A minibinder for a DUF4157 domain-containing protein

The starting design was a 94-residue minibinder against a DUF4157 domain-containing protein from Pseudomonadota.

Target sequence: MTNLATLLPQVLPVAISWADDQERLALSTGAALTQQGIADARTVGVLEPEKIRVVIVPTLPLPADAWLRNVAVGAGLLGPGFTGLTLGYAIFIVHGHLTRRLLTHECRHVHQYEAAGSIAAFLPEYLQQIATVGYDAAPFEVDARAHEIH

Starting design: RKPKTRIIEIEKESEGDDEEENKRLEKELLKLADKAFKEIKDDEDMDEVDILVIVIMIPTEDNLVSYMLPFDKKEKSLEQMQNETKKFIEKILQ

The two are predicted to dock like this:
Amino acid sequence: MTNLATLLPQVLPVAISWADDQERLALSTGAALTQQGIADARTVGVLEPEKIRVVIVPTLPLPADAWLRNVAVGAGLLGPGFTGLTLGYAIFIVHGHLTRRLLTHECRHVHQYEAAGSIAAFLPEYLQQIATVGYDAAPFEVDARAHEIH
Amino acid sequence: RKPKTRIIEIEKESEGDDEEENKRLEKELLKLADKAFKEIKDDEDMDEVDILVIVIMIPTEDNLVSYMLPFDKKEKSLEQMQNETKKFIEKILQ
């Protein structure tokens, strides 16, 4: 089985380019948070919640590049069980799954992107965490779950 | 070289005081989707587009809900994209 840690140098440039493109698309097409959403985002640590854009999708975006898609799915980063995805200030939510809990979970990831400074700064650390301890135990995921608002 | 993306927004126009009825909104959005795809089929610039993104915007009391359907023109015909868009409109308004 392919080791994500071994592949990171090859994966990261492609993943960052993909994430930048997806963020750009959602920022141009998405909806701002409601006033309650802005308050919740601020509560979970987002400095600029007015920049967040949310799009509702039938399925979460996957890389068009087959190799990157297979690596992400195989590493447990994306796939049919995931209903939310944050890339920078862009939040993608699968139709039927927009809840306060999921939205605040994703807003906590926005905070993590803000703290890192960019997608390019965030993704290396995030993917290294997953490669080391897996998705559920990754510190950024533990942190996001700890800040969910119900 | 880099894929060219075209974004098409479908947003219902302003209405009277009537509360949103899902069937009336659905009918309006289905008409707007058909109109948008008719214009897309006639647009010569679409030959250069690789990714078509349909965005459906539905006003709410507090804000706007944005639904996004990306389509790869290498994978689907415009007729398939139109049909999937209409099915999704029906699904989101159930």
């Amino acid at each position: 089985m392919t080791n994500l840690a071994t592949l990171l140098p090859q994966v990261l440039p492609v993943a960052i380019s993909w994430a930048d493109d997806q963020e750009r698309l959602a920022l141009s097409t998405g909806a701002a948070l409601t006033q309650q959403g802005i308050a919740d985002a601020r509560t979970v640590g987002v400095l600029e919640p007015e920049k967040i854009r949310v799009v509702i999708v039938p399925t979460l975006p996957l890389p068009a590049d087959a190799w990157l898609r297979n690596v992400a799915v195989g590493a447990g980063l994306l796939g049919p069980g995931f209903t939310g995805l944050t890339l920078g200030y862009a939040i993608f939510i699968v139709h039927g799954h927009l809840t306060r809990r999921l939205l605040t979970h994703e807003c906590r990831h926005v905070h993590q992107y803000e703290a890192a400074g960019s997608i390019a700064a965030f993704l290396p650390e995030y993917l290294q965490q997953i490669a080391t301890v897996g998705y559920d135990a990754a510190p950024f995921e533990v942190d996001a779950r700890a800040h969910e608002i119900h | 070289r880099k894929p060219k993306t075209r974004i098409i927004e479908i947003e219902k126009e302003s209405e009277g005081d009537d509360e949103e009825e899902n069937k009336r909104l659905e009918k309006e959005l289905l008409k707007l989707a058909d109109k948008a795809f008719k214009e897309i089929k006639d647009d010569e610039d679409m030959d250069e587009v690789d990714i078509l993104v349909i965005v459906i915007m539905i006003p709410t009391e507090d804000n706007l809900v944005s639904y996004m359907l990306p389509f790869d023109k290498k994978e689907k015909s415009l007729e398939q994209m139109q049909n999937e868009t209409k099915k999704f409109i029906e699904k989101i308004l159930q």

All structures and binding outcomes here are predictions, with no experimental measurements behind them.

The binder's third strand paired with a target strand, S66 and M68 making backbone hydrogen bonds to target I56. Binder I7, V53 and V55 covered L25 and T29 on a target helix, while the binder's third helix rested against target P58 and H95. Each substitution below was made in the binder, on the best design so far, called the template.

1. V55->S/F88->M changed a second-strand valine lying against target T29 and a third-helix phenylalanine against target P58 and H95. Carrying both, the modelled complex appeared far less stable than the template. No reliable pose emerged, so the new contacts were unknown. Loss of nonpolar packing at either site was a plausible cause.

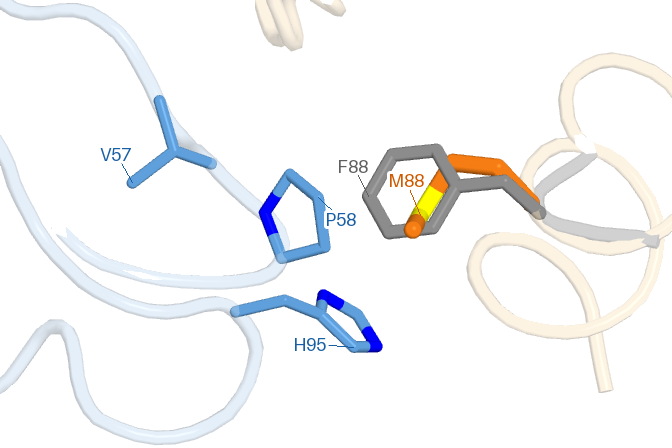
F88->M laid onto the template's pose, with the old side chain gray, the new one orange and target V57, P58 and H95 blue. Throughout, dashed lines are the polar contacts of just the one model drawn; the discussion ignores those that don't recur across predictions.

2. V55->S/D62->N/L64->Q/I92->H altered the valine on target T29, a loop aspartate without a steady partner, a leucine grazing target A31 and an isoleucine on target H95. The variant was expected to bind far less tightly than the template. S55 still met target T29, and Q64 and S66 packed against target A31. However, H92 only brushed target H95, while F88 lost target P58 and K91 lost target H95. A looser third helix may have contributed, although no substitution was isolated.

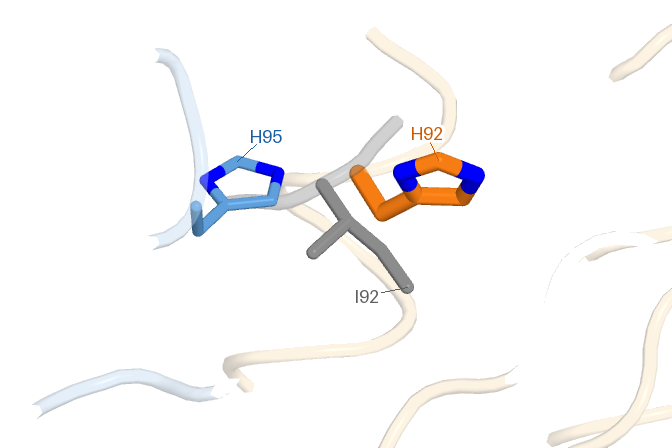
I92->H beside target H95.

3. M57->Q/D72->Q/F88->W/K91->E replaced a second-strand methionine just reaching target T29, an unengaged third-strand aspartate, the phenylalanine on target P58 and H95, and a lysine on that histidine. With these in place, predicted binding rose, and the variant became the template. Q57 hydrogen-bonded to the backbone of target T29, and W88 extended its packing to target V57. Q72 and E91 only skimmed target A64 and H95 respectively, and I92 eased off the histidine. The amide's new bond and the broader ring were both plausible gains, but their contributions could not be separated.

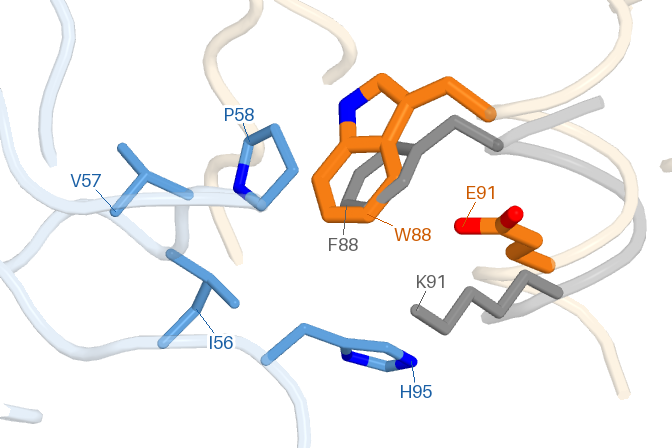
F88->W/K91->E with target I56, V57, P58 and H95.

4. V55->T/S66->W changed the valine on target T29 and a third-strand serine that hydrogen-bonded to that residue's backbone and lay against target G30. Carrying this pair, the complex was computed to be much less stable than the template. T55 kept its contact, and W66 spread over target T29, G30 and A31 with the strand pairing intact. Both binder positions 57 and 66 lost their hydrogen bonds to target T29, suggesting that added bulk was a poor exchange for those bonds.

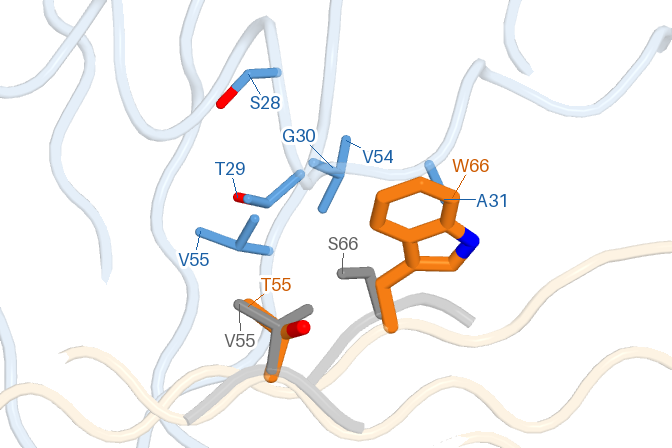
V55->T/S66->W with target T29, G30, A31 and their neighbours.

5. T5->I/I8->L/M68->K/W88->F altered two first-strand residues lacking steady contacts, the methionine against target L25, V55, V57 and F92, and the tryptophan against target V57, P58 and H95. The variant was predicted to bind much less tightly than the template. It could not be placed on the target with confidence. A charged lysine facing a hydrophobic patch was the likeliest chemical explanation, though there were no contacts to confirm it.

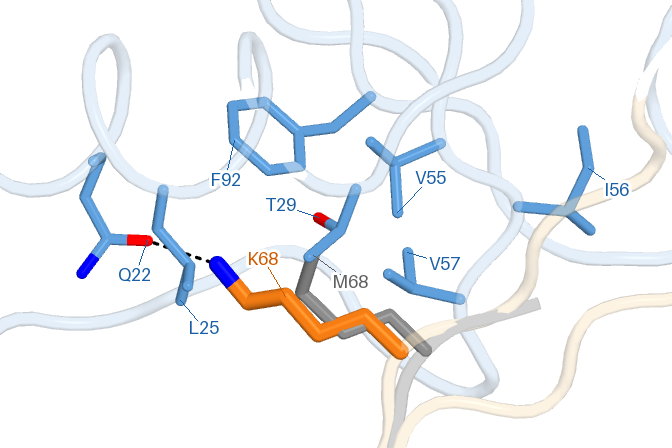
M68->K among target L25, V55, I56, V57 and F92.

6. P70->Q/S77->T replaced a third-strand proline and a loop serine, neither in steady contact with the target. With both in place, computed binding rose, and this variant became the template. Q70 hydrogen-bonded to target Q22 and packed against target L25, while T77 remained unengaged. Binder L64 and Q72 also settled onto target A31 and A64 respectively. The contacts pointed to Q70, and removing proline may also have relaxed the strand, but neither substitution was tested alone.

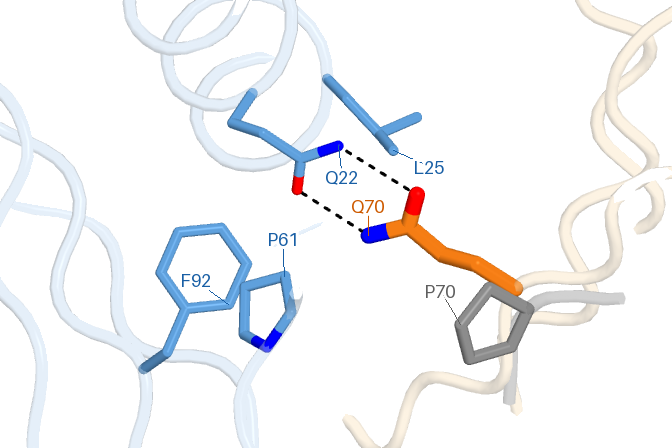
P70->Q with target Q22, L25, P61 and F92.

7. I7->M/E9->Q/N63->G/L69->V changed an isoleucine on target L25 and T29, a glutamate grazing target S28 and T29, a loop asparagine grazing target A32 and T34, and a leucine on target P58. Carrying these, the modelled complex appeared less stable than the template. M7 held only target T29, Q9 and G63 had no steady partners, and L64 lost its packing on target A31. V69 kept its contact. Thinner coverage of the target helix and the following loop probably contributed.

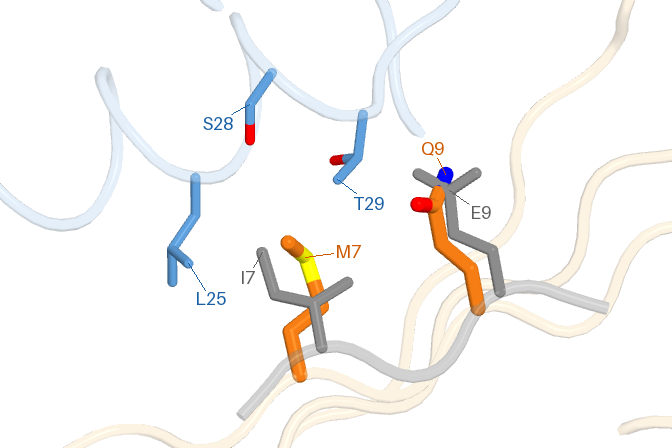
I7->M/E9->Q facing target L25, S28 and T29.

8. M68->K/Q70->Y replaced the methionine, now against target L25 and V55, and the glutamine that engaged target Q22 and L25. The variant was expected to bind far more weakly than the template. K68 retained the strand pairing and its contact with target V55, but Y70 only brushed target Q22 and A64. Neither packed against target L25. The cost could have come from a charge on a nonpolar surface, the missing glutamine hydrogen bond, or both.

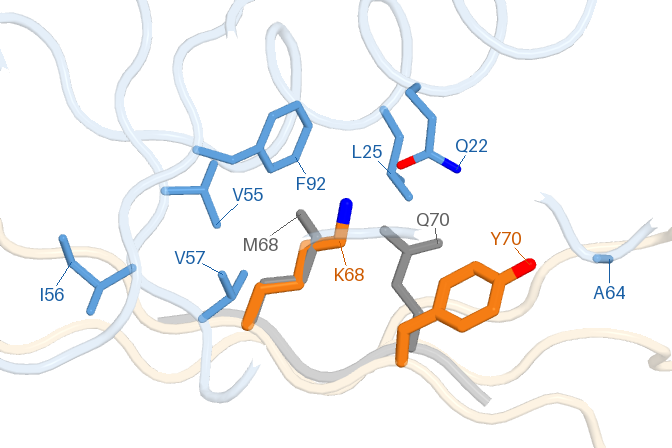
M68->K/Q70->Y with target Q22, L25, V55, I56 and A64.

9. V65->E/E91->I changed a third-strand valine in light contact with target I56 and a third-helix glutamate in light contact with target H95. With the pair in place, predicted binding fell below the template's. E65 skimmed target A31 and I56, and I91 still only grazed the histidine. Binder N63 gained a hydrogen bond to the backbone of target A32, while L64 slipped off target A31. These contacts did not clearly explain the decline, though glutamate generally suits a strand less well than valine.

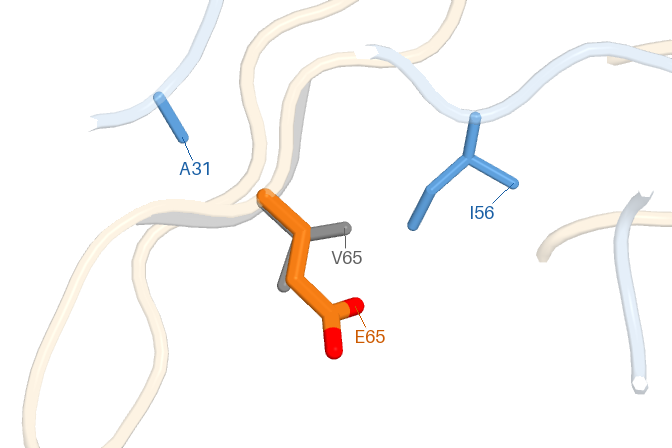
V65->E near target A31 and I56.

10. I7->S/S66->N replaced the isoleucine covering target L25 and T29 and the serine bonded to the backbone of target T29. Carrying both, the complex appeared far less stable than the template in the prediction. N66 hydrogen-bonded to the backbones of target T29 and G30, and M68 gained packing on target V57 and F92. However, S7 lost steady contact, Q57 lost its hydrogen bond and L64 left target A31. The new interactions apparently could not repay those losses.

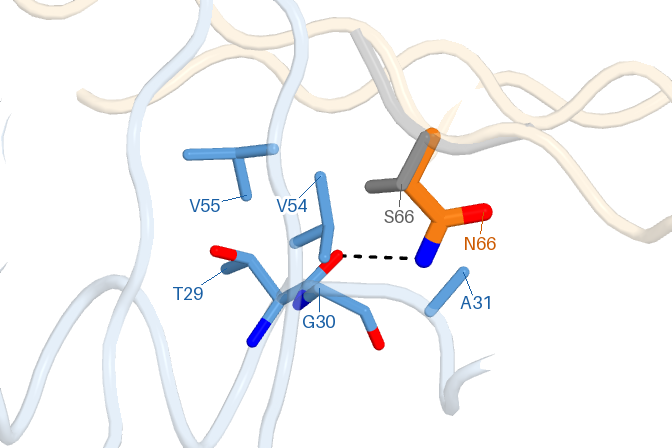
S66->N with target T29, G30, A31, V54 and V55.

11. M68->I/I92->T changed the methionine on target L25 and V55 and an isoleucine just reaching target H95. The variant was predicted to bind less tightly than the template. I68 kept the strand pairing and target V55 but missed target L25, and binder I7 lost target T29, although T92 packed against the histidine. Isoleucine is nonpolar but shorter than methionine, so reach may have mattered at binder position 68 as well as hydrophobicity.

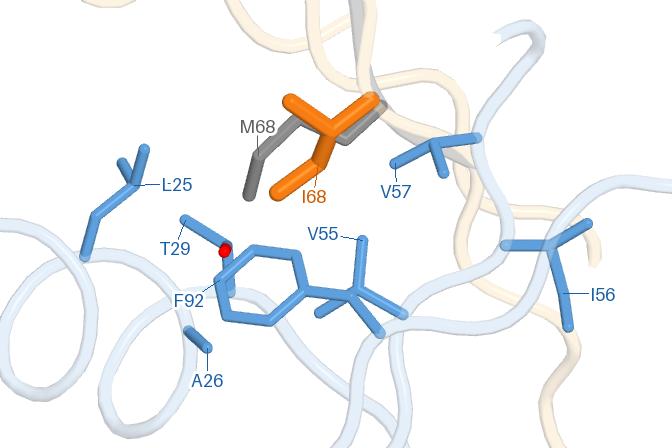
M68->I among target L25, T29, V55, I56 and F92.

12. Q57->T/Y67->L replaced the glutamine bonded to the backbone of target T29 and a third-strand tyrosine lying on target I56. With these in place, computed binding fell far below the template's. T57 made no steady contact, presumably being too short, while L67 still met target I56. Binder L64 lost target A31, and W88 lost target H95 as I92 gained it. Either the missing hydrogen bond or the missing aromatic ring could have been responsible.

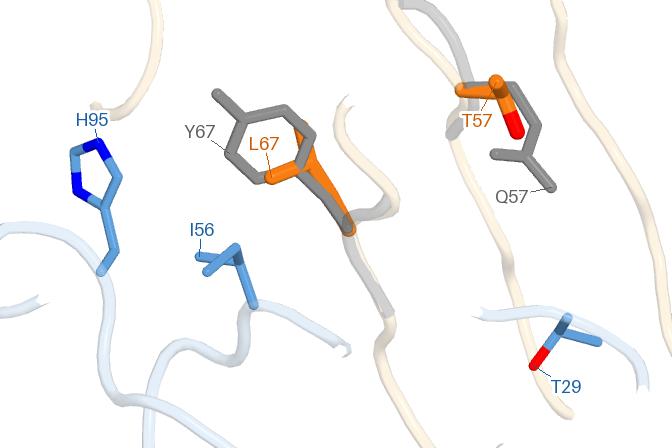
Q57->T/Y67->L with target T29, I56 and H95.

13. R24->K/E48->D changed residues in the binder's first and second helices, neither with a steady target contact. Carrying them, the modelled complex appeared about as stable as the template, which was retained. K24 and D48 also stayed out of the interface. Both substitutions preserved charge, which probably left little for the target to sense.

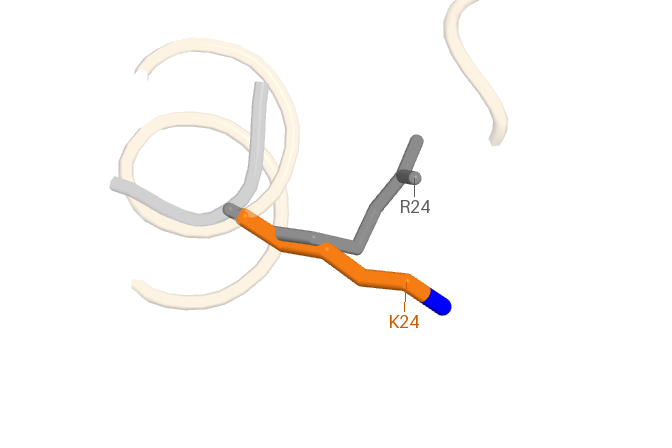
Binder R24->K, with no target residue close enough to draw.

14. K2->S/K41->E/N63->Q/W88->F altered a lysine salt-bridged to target D21 but near the like-charged target R24, an unengaged helix lysine, the asparagine grazing target A32 and T34, and the tryptophan on target I56, V57, P58 and H95. The variant was expected to bind about as well as the template and was not adopted. S2 and E41 had no steady partners, Q63 packed against target T34, and I92 regained target H95. F88 kept all the tryptophan's partners except target I56. The smaller ring seemed adequate here, and losing K2 may have removed attraction and repulsion together, though the substitutions could have offset one another.

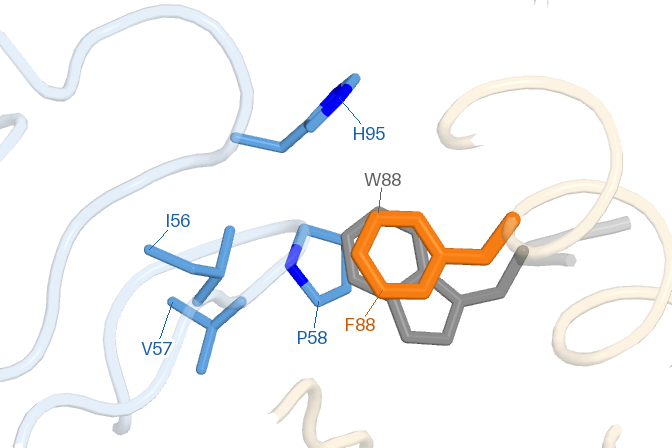
W88->F against target I56, V57, P58 and H95.

15. N63->Q/S66->M changed the same loop asparagine and the serine that engaged target T29 and G30. With both in place, predicted binding fell relative to the template. Q63 again met target T34, and M66 covered target T29, G30 and A31. Binder positions 57 and 66 lost their hydrogen bonds to target T29, and L64 lost target A31. Since Q63 had been tolerated in variant 14, crowding by methionine was the likelier cause.

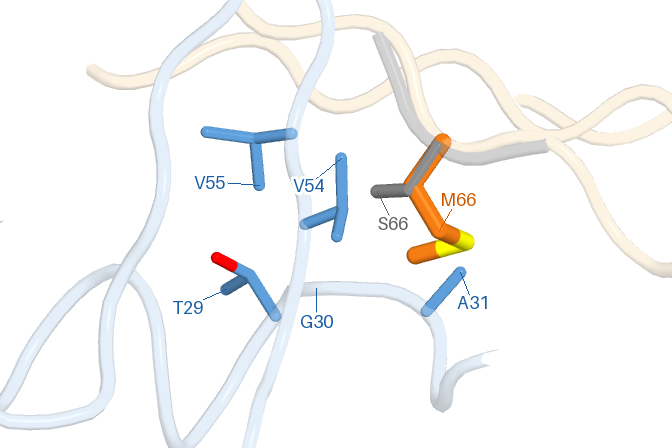
S66->M with target T29, G30, A31, V54 and V55.

The best design was variant 6, which carried M57->Q/P70->Q/D72->Q/S77->T/F88->W/K91->E relative to the start. It was predicted to bind far better than the starting design, with a confidently modelled interface.

Final design: RKPKTRIIEIEKESEGDDEEENKRLEKELLKLADKAFKEIKDDEDMDEVDILVIVIQIPTEDNLVSYMLQFQKKEKTLEQMQNETKKWIEEILQ

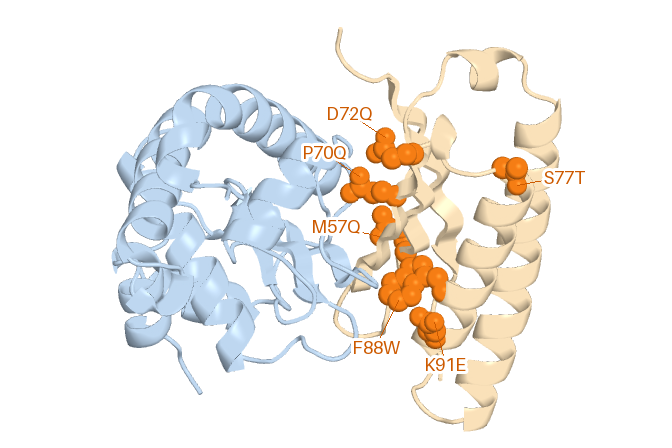
The final complex, with the target pale blue, the binder pale orange and side chains differing from the start as orange spheres.

The predictions favored a binder strand paired with target I56 and supported by nonpolar packing: a long, uncharged M68 reaching target L25 and V55, Y67 on target I56, and I7, V53 and V55 over the target helix. They also favored an aromatic ring at binder position 88, tryptophan or phenylalanine, against target P58 and H95. The preferred polar contacts were Q70 to target Q22, and a long Q57 alongside a small S66, both bonding to the backbone of target T29.

Every larger residue tried at binder position 66 came with loss of the Q57 hydrogen bond and weaker predicted binding. The predictions also disfavored variants with lysine or isoleucine at binder position 68, serine or threonine at 55, or replacements for I7. Because substitutions always came in groups, these preferences remained inferences, best supported where the same pattern recurred.